# Minibinder variants against dinitrogenase iron-molybdenum cofactor biosynthesis protein

Target sequence: MKIAIPMDDKTMEGDVCISFGRAPYFLFYDIETKDVVFIENSAATSQGGAGIKAAQMVVDNQVDALLTPRCGENAAEVLNAANVKIYKTSSASVQDNIAAFEEGTLPLLDEIHAGFHGHGGK

Starting binder: LRRLERMLEFGQSLSERPPSEVSAAERERVIAHTATLPPAVARRLRRMAERGEIAEMLDAYRVFYQKVRIVARRAERRARGLPPQ

Structure prediction before any mutation:
């Protein structure tokens, strides 16, 4: 199982970025192999559609789940179409969120926060 | 996919400029392209374009394009006996 996490820095000691589409980096983490890959997010500097473009990158990396504090409606629609589950992060620590995900204690973002979202997805 | 990609690139160019710099011909090209899409998608995009909501229309088109890409990639992988993405 591979997960994606928006990151402020490219280190496992770093924090989850509060912005999905405009995060400077993404962590791709394989739960089984413990492989760690950081990729610079080219969508972060887009004039428009950053959330959709970031979702495309996540899908192209064959991810099973996204751990994020927020996700816009348009990005979520792309991720859902690719069967990427979206979980809400519980803290800033990437390592704490990975541990919580493995324990099954992170809630699904769609299940809890599938309410109203603003236009232009974030 | 090539035709959709070219239209996406054109639409992105439009969204990066102030509305005052977008010609009527450029807007009509986008509107005309919607006639080639599935009816429900075409209707949604046309309404956005008619309201001058070009950035929103482009985002909706990007979502549609990504869904088409996902389905096409899965179909290609099934035809080759590979796992889905």
């Amino acid at each position: 199982m591979k997960i994606a996490i928006p990151m402020d820095d490219k280190t496992m000691e770093g924090d989850v970025c509060i912005s999905f589409g405009r995060a400077p980096y993404f962590l791709f983490y394989d739960i089984e192999t413990k492989d760690v890959v950081f990729i610079e997010n080219s969508a972060a500097t887009s004039q428009g559609g950053a959330g959709i473009k970031a979702a495309q990158m996540v899908v192209d990396n064959q991810v099973d789940a996204l751990l994020t504090p927020r996700c816009g409606e348009n990005a979520a629609e792309v991720l859902n179409a690719a069967n990427v589950k979206i979980y809400k992060t519980s803290s800033a620590s990437v390592q704490d969120n990975i541990a919580a995900f493995e324990e099954g204690t992170l809630p699904l973002l769609d299940e809890i926060h599938a309410g109203f979202h603003g236009h232009g997805g974030k | 996919l090539r035709r959709l990609e070219r239209m996406l690139e054109f639409g992105q160019s439009l969204s990066e400029r102030p509305p005052s710099e977008v010609s009527a011909a450029e807007r009509e090209r986008v509107i005309a392209h919607t006639a080639t899409l599935p009816p429900a998608v075409a209707r949604r995009l046309r309404r956005m374009a008619e309201r001058g909501e070009i950035a929103e229309m482009l985002d909706a088109y990007r979502v549609f394009y990504q869904k088409v890409r996902i389905v096409a990639r899965r179909a290609e992988r099934r035809a080759r006996g590979l796992p889905p993405q």

All structures and binding outcomes here are computed predictions, and none comes from an assay.

## Q66H/R73M

Checked in silico, Q66H/R73M looks like a downgrade from the starting binder, our first reference. Both positions are on binder helix 4. Q66 hydrogen-bonds to target Q56 and rests against Q56 and V78, while R73 only grazes target Q62.

The variant has no reliable docked structure, so its contacts are unknown. A rigid histidine ring may fit poorly where glutamine can flex, but the lost charge at 73 could also matter.

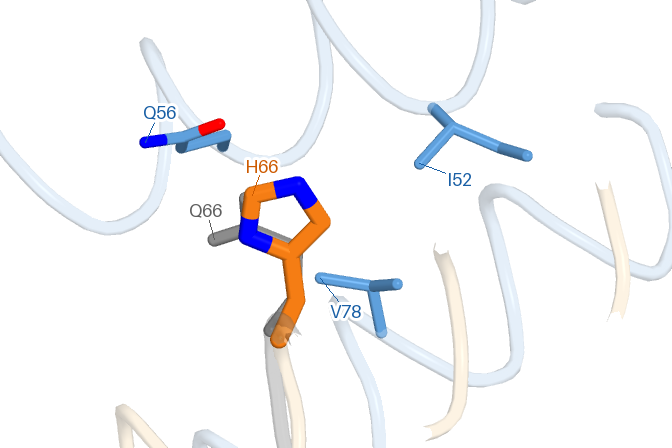
Q66H beside target I52, Q56 and V78, with the old side chain in gray, the new one in orange and target residues in blue. Throughout, dashed lines are the polar contacts of just the one model drawn; the text follows the consensus of the predictions, so the two can differ.

## Q85H

Following Q85H, the complex shows essentially unchanged predicted binding. This is the binder's last residue, in a loop lying against target Q62. Histidine keeps that contact and adds a hydrogen bond to target D64. A bond on an exposed, probably mobile tail competes with water, which may be why it buys nothing noticeable. The reference keeps Q85.

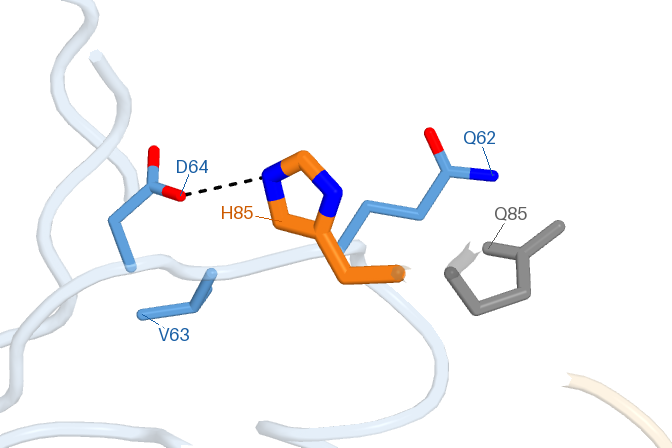
Q85H with target Q62, V63 and D64.

## D59Q/I70S/R73M

The D59Q/I70S/R73M variant, set against the reference, is predicted to be a far weaker binder, and it cannot be placed on the target with confidence. In the reference, binder D59 leans on target I52, and I70 covers the nonpolar patch of target V59, A81 and A82.

Serine is too small and polar to cover that patch, making I70S my main suspect. With D59Q and R73M also present, that remains an inference.

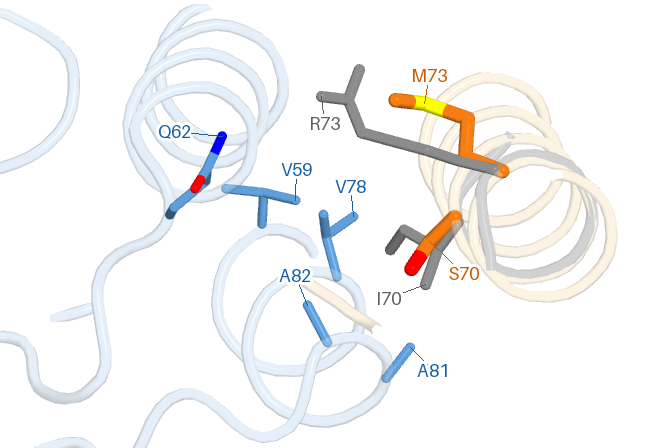
I70S and R73M, laid onto the earlier design's pose, with target V59, Q62, V78, A81 and A82.

## S13A/V71A

For S13A/V71A, modelled binding is stronger than that of the reference. Position 13 on binder helix 1 and position 71 on helix 4 have no lasting contact with the target, before or after. Elsewhere, binder R62 gains contact with target G49, and R74 loses its contact and backbone hydrogen bond with target A82.

Those shifts don't clearly explain the gain. Alanine favors helices more than serine or valine does, so the benefit may come through the binder's own fold. Both replacements enter the reference.

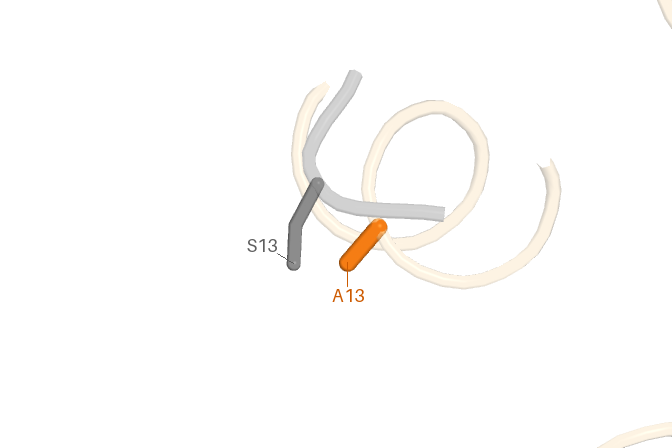
S13A, with no target residue close enough to be drawn.

## E16D

E16D, compared with the new reference, produces looser predicted binding. E16, on binder helix 1, just brushes target Q47, and the shorter aspartate loses that touch. The charge is the same and the contact was marginal, so the interface offers little explanation. E16 stays.

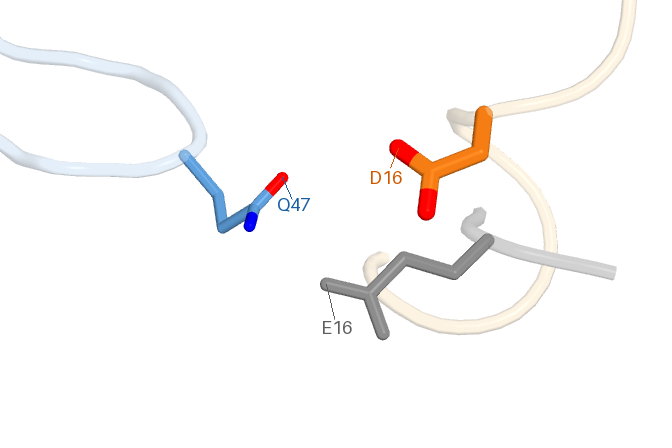
E16D near target Q47.

## V63L/R73E

In silico, V63L/R73E looks like a major downgrade, with no dependable bound arrangement. Binder V63 nestles among target I52, N74, E77 and V78, where leucine's extra length may not fit. R73 sits at the fringe of target V59, D60 and Q62, so glutamate there would bring a negative charge near D60. Crowding, repulsion or both could be responsible.

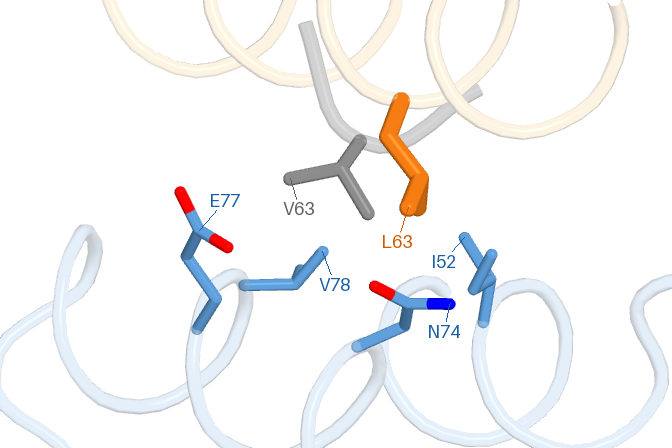
V63L, laid onto the earlier design's pose, with target I52, N74, E77 and V78.

## K67R

After K67R, the modelled complex shows impaired binding. Binder K67, on helix 4, lies against target E77 and forms a salt bridge with it. Arginine does the same, so the contacts don't account for the loss. Its broad guanidinium group may sit less comfortably here. This lone replacement shows that keeping the charge is not enough, and lysine stays.

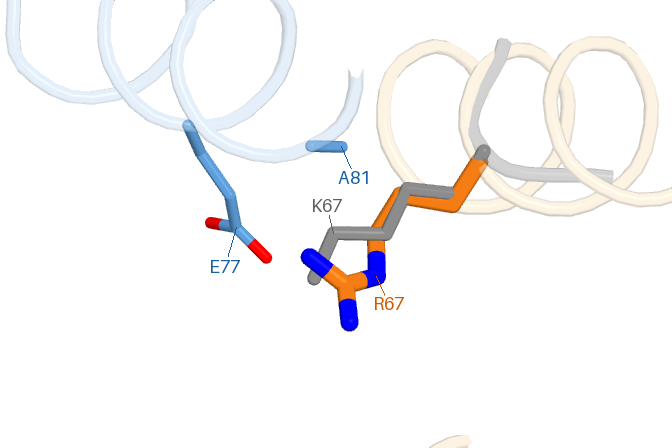
K67R with target E77 and A81.

## Q12E/E16T/Q66L

Against the reference, Q12E/E16T/Q66L is a stronger binder in the prediction. On helix 1, Q12 only skims target Q47, whereas E12 forms a salt bridge with target K53. T16 gives up the faint contact with Q47. On helix 4, L66 loses the hydrogen bond to target Q56 but still sits against Q56 and V78. Binder R62 also trades contact with target G49 for K53.

The new charge pair and a nonpolar side chain beside V78 are both plausible contributors, and their effects can't be separated. The hydrogen bond at 66 is evidently dispensable in this combination. All three replacements carry forward.

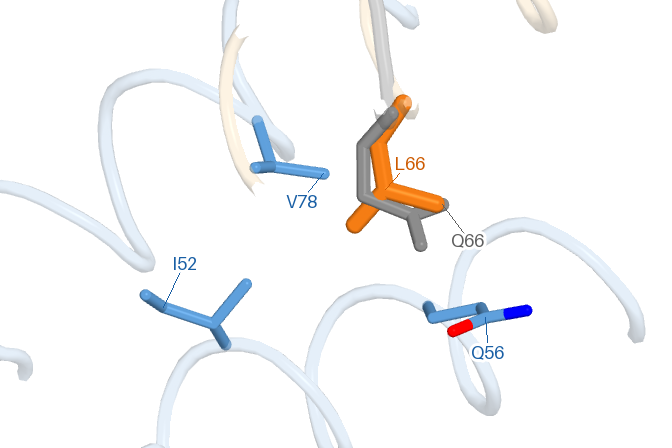
Q66L with target I52, Q56 and V78.

## P38D/A55R

With P38D/A55R, computed binding is stronger than the reference's. Position 38 is in a binder loop and stays clear of the target. On helix 4, R55 reaches just far enough to brush target Q47 and G48, which alanine does not.

Other contacts shift too. Binder E12 now nestles against target K53 as well as pairing with its charge. Binder R62 leaves K53 and hydrogen-bonds to the backbone of target G48. Separating those two positive charges may help, though neither replacement can be credited alone. Both join the reference.

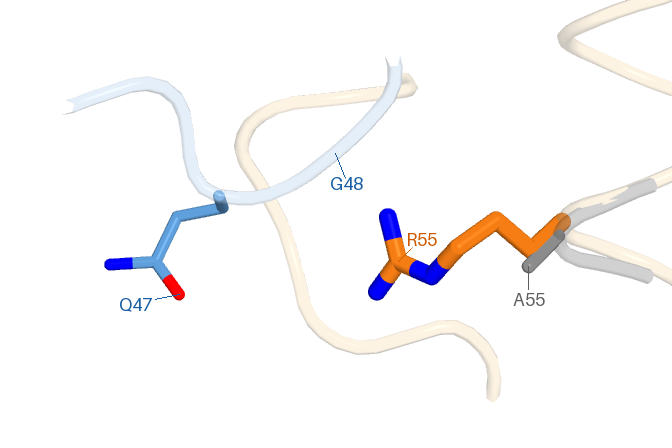
A55R with target Q47 and G48.

## L66V/R74K

L66V/R74K gives looser predicted binding than the reference. Binder V66 still meets target Q56 and V78, and K74, like the arginine before it, hydrogen-bonds to the backbone of target A81. With the same partners retained, the cause is unclear. Valine may fill the space less fully and suits a helix less well, while lysine offers fewer hydrogen-bonding geometries than arginine.

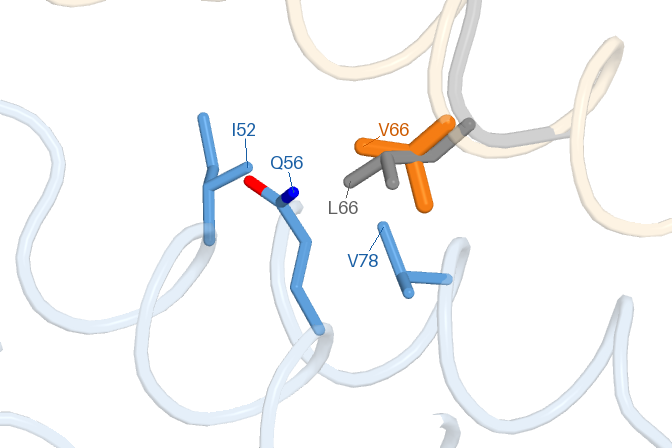
L66V with target I52, Q56 and V78.

## E12D/R62H/L66K

Evaluated computationally, E12D/R62H/L66K looks like a severe downgrade. No trustworthy complex emerges, so we can only consider what is put at risk. Aspartate at binder position 12 has less reach toward target K53. Histidine at 62 may be too short to both lie on target I52 and bond to the G48 backbone. Lysine at 66 brings a charge beside nonpolar target V78. Any of these could contribute.

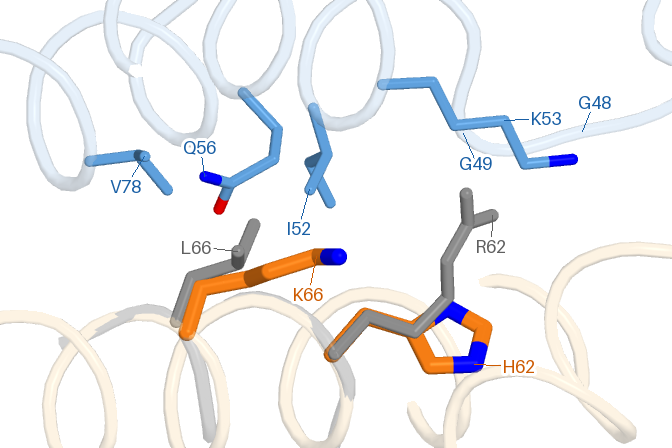
L66K and R62H with target G48, G49, I52, K53, Q56 and V78.

## R55Q/D59R

Following R55Q/D59R, predicted binding is impaired. Binder Q55 loses the light touch on target Q47 and G48, while R59 rests on target I52 just as aspartate does. The visible change is small for the outcome. One possibility is electrostatic: reversing the charge at 59 puts another positive group a helical turn from binder R62, on a face that approaches target K53.

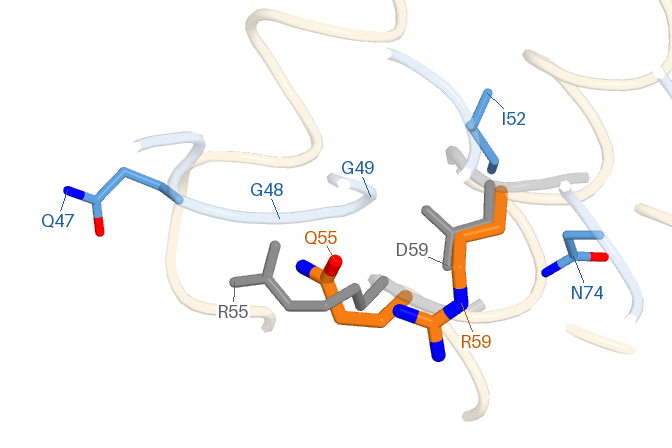
D59R and R55Q with target Q47, G48, G49, I52 and N74.

## R73G/R74Y

Set against the reference, R73G/R74Y is expected to be a weaker binder. Binder R73 loses its slight contact with target D60, and Y74 neither keeps the hydrogen bond to the target A81 backbone nor finds another stable partner. Arginine is well suited to reaching an exposed backbone carbonyl, so losing it is a likely cost. Glycine may also loosen binder helix 4.

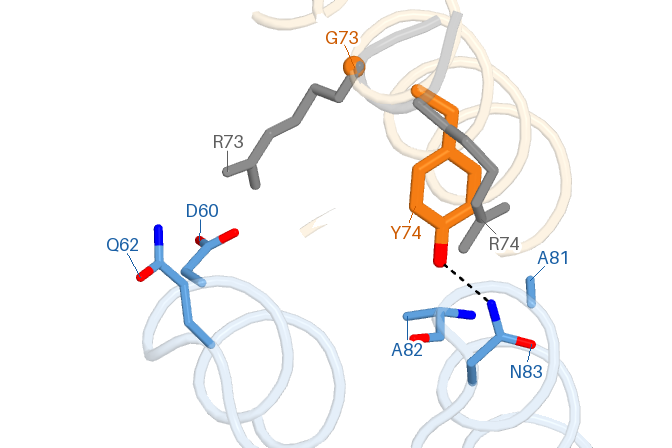
R74Y and R73G with target D60, Q62, A81, A82 and N83.

## K67N/R74W

For K67N/R74W, modelled binding is far weaker than the reference's. The short, neutral binder N67 loses the salt bridge with target E77 and only grazes E77, V78 and A81. W74 settles against target N83 but gives up the hydrogen bond to the A81 backbone. The new aromatic contact apparently cannot make up for losing these polar anchors.

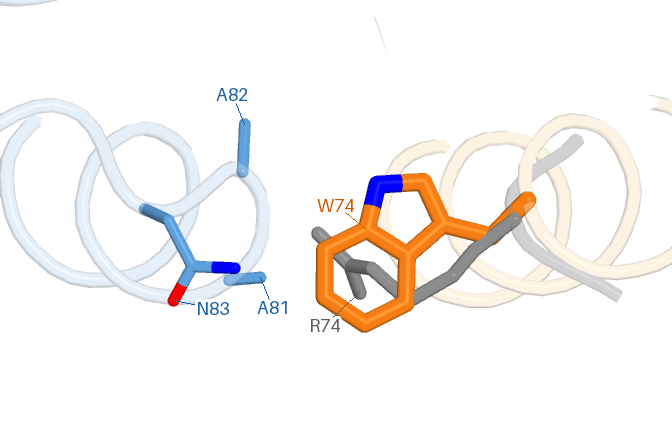
R74W with target A81, A82 and N83.

## S15A/V63R/K67R

S15A/V63R/K67R produces much looser predicted binding, and the binder's position on the target becomes uncertain. S15, on helix 1, has only a glancing contact with target Q47 and G48, and K67R is already unfavorable alone.

V63R forces a long, charged side chain into the site formed by target I52, N74, E77 and V78. Both variants that enlarge position 63 fare very poorly, which suggests a size limit, though neither isolates it.

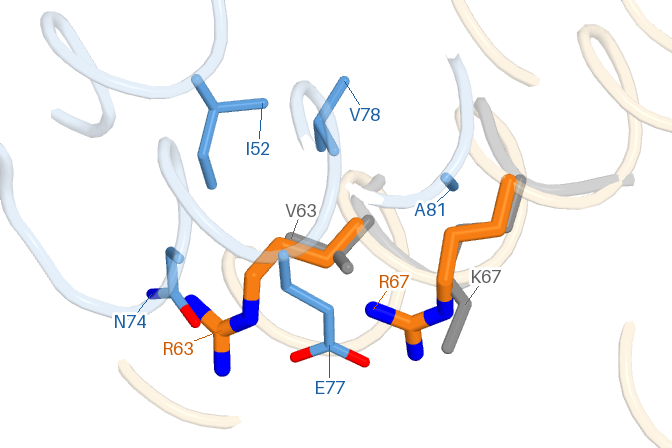
V63R and K67R, laid onto the earlier design's pose, with target I52, N74, E77, V78 and A81.

## D59E/R62K/L66A

In the calculation, D59E/R62K/L66A looks like a large downgrade. Binder E59 only skims target G49, I52 and N74, where aspartate sits firmly on I52. K62 keeps arginine's contacts with target G48 and I52. A66 still meets target Q56 and V78, but with much less side chain.

Binder E12 also loses both its close contact and its salt bridge with target K53, while Q85 gains a hydrogen bond to the target A82 backbone. Thinner coverage at the center and the lost charge pair probably outweigh that bond at the tail.

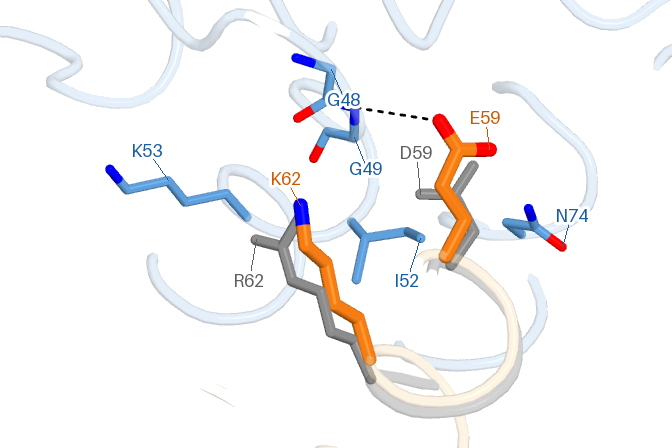
R62K and D59E with target G48, G49, I52, K53 and N74.

## T16D

Following T16D, the complex shows improved predicted binding, and this variant becomes the reference. In these models both threonine and aspartate at binder position 16 just brush target Q47, so the contacts don't explain the gain.

Aspartate here loses to glutamate in the earlier E16D variant, but the comparison is now with threonine, in a binder that has changed elsewhere. A negative charge may be useful at 16, or the preference may depend on the surrounding sequence.

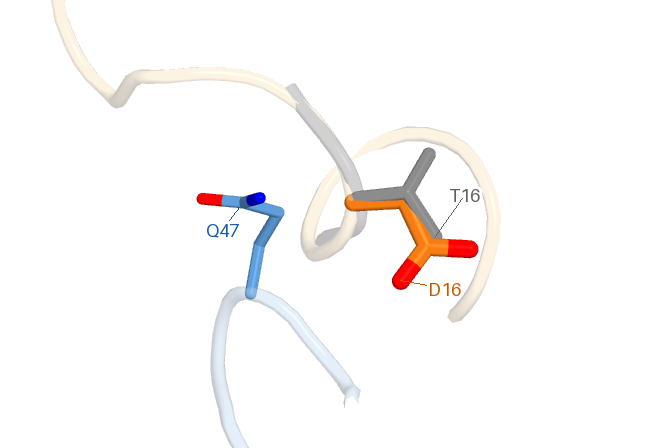
T16D near target Q47.

## What this target wants from a binder

The best design overall carries Q12E/S13A/E16D/P38D/A55R/Q66L/V71A. It is predicted to bind far better than the starting binder, with a confidently modelled interface.

Final binder: LRRLERMLEFGEALSDRPPSEVSAAERERVIAHTATLDPAVARRLRRMAERGEIREMLDAYRVFYLKVRIAARRAERRARGLPPQ

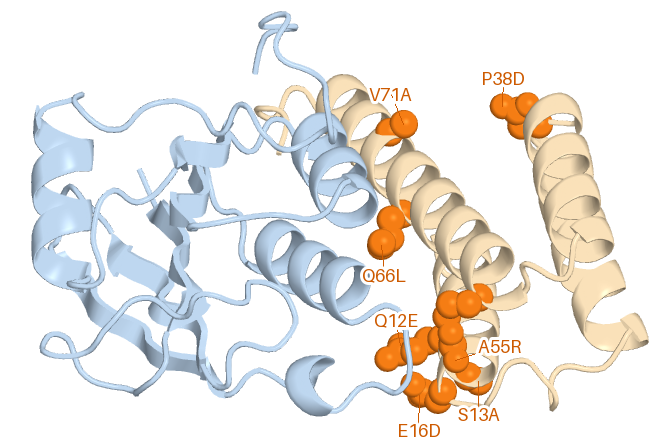
The whole final complex, with the target in pale blue, the binder in pale orange and side chains that differ from the start as orange spheres.

The predictions favor a nonpolar strip along binder helix 4: a compact valine at 63 among target I52, N74, E77 and V78, leucine at 66 against Q56 and V78, and isoleucine at 70 over V59, A81 and A82.

Around that strip, they favor charged residues with the right reach. Binder E12 pairs with target K53 and K67 with E77. Binder R69 pairs with target D60, although no variant tests it. Binder D59 and R62 rest on target I52, with R62 also bonding to the G48 backbone, and R74 bonds to the backbone of target A81 and A82. Away from the interface, the alanine pair at binder positions 13 and 71 is favored too.

The models argue against larger residues at 63, smaller or charged ones at 66, serine at 70, aromatics at 74, and arginine or asparagine at 67. Of these, only K67R is tested alone, so the rest are warnings drawn from combinations. An extra hydrogen bond at the binder's tail brings no predicted gain, and even a replacement that keeps both charge and contacts can weaken predicted binding.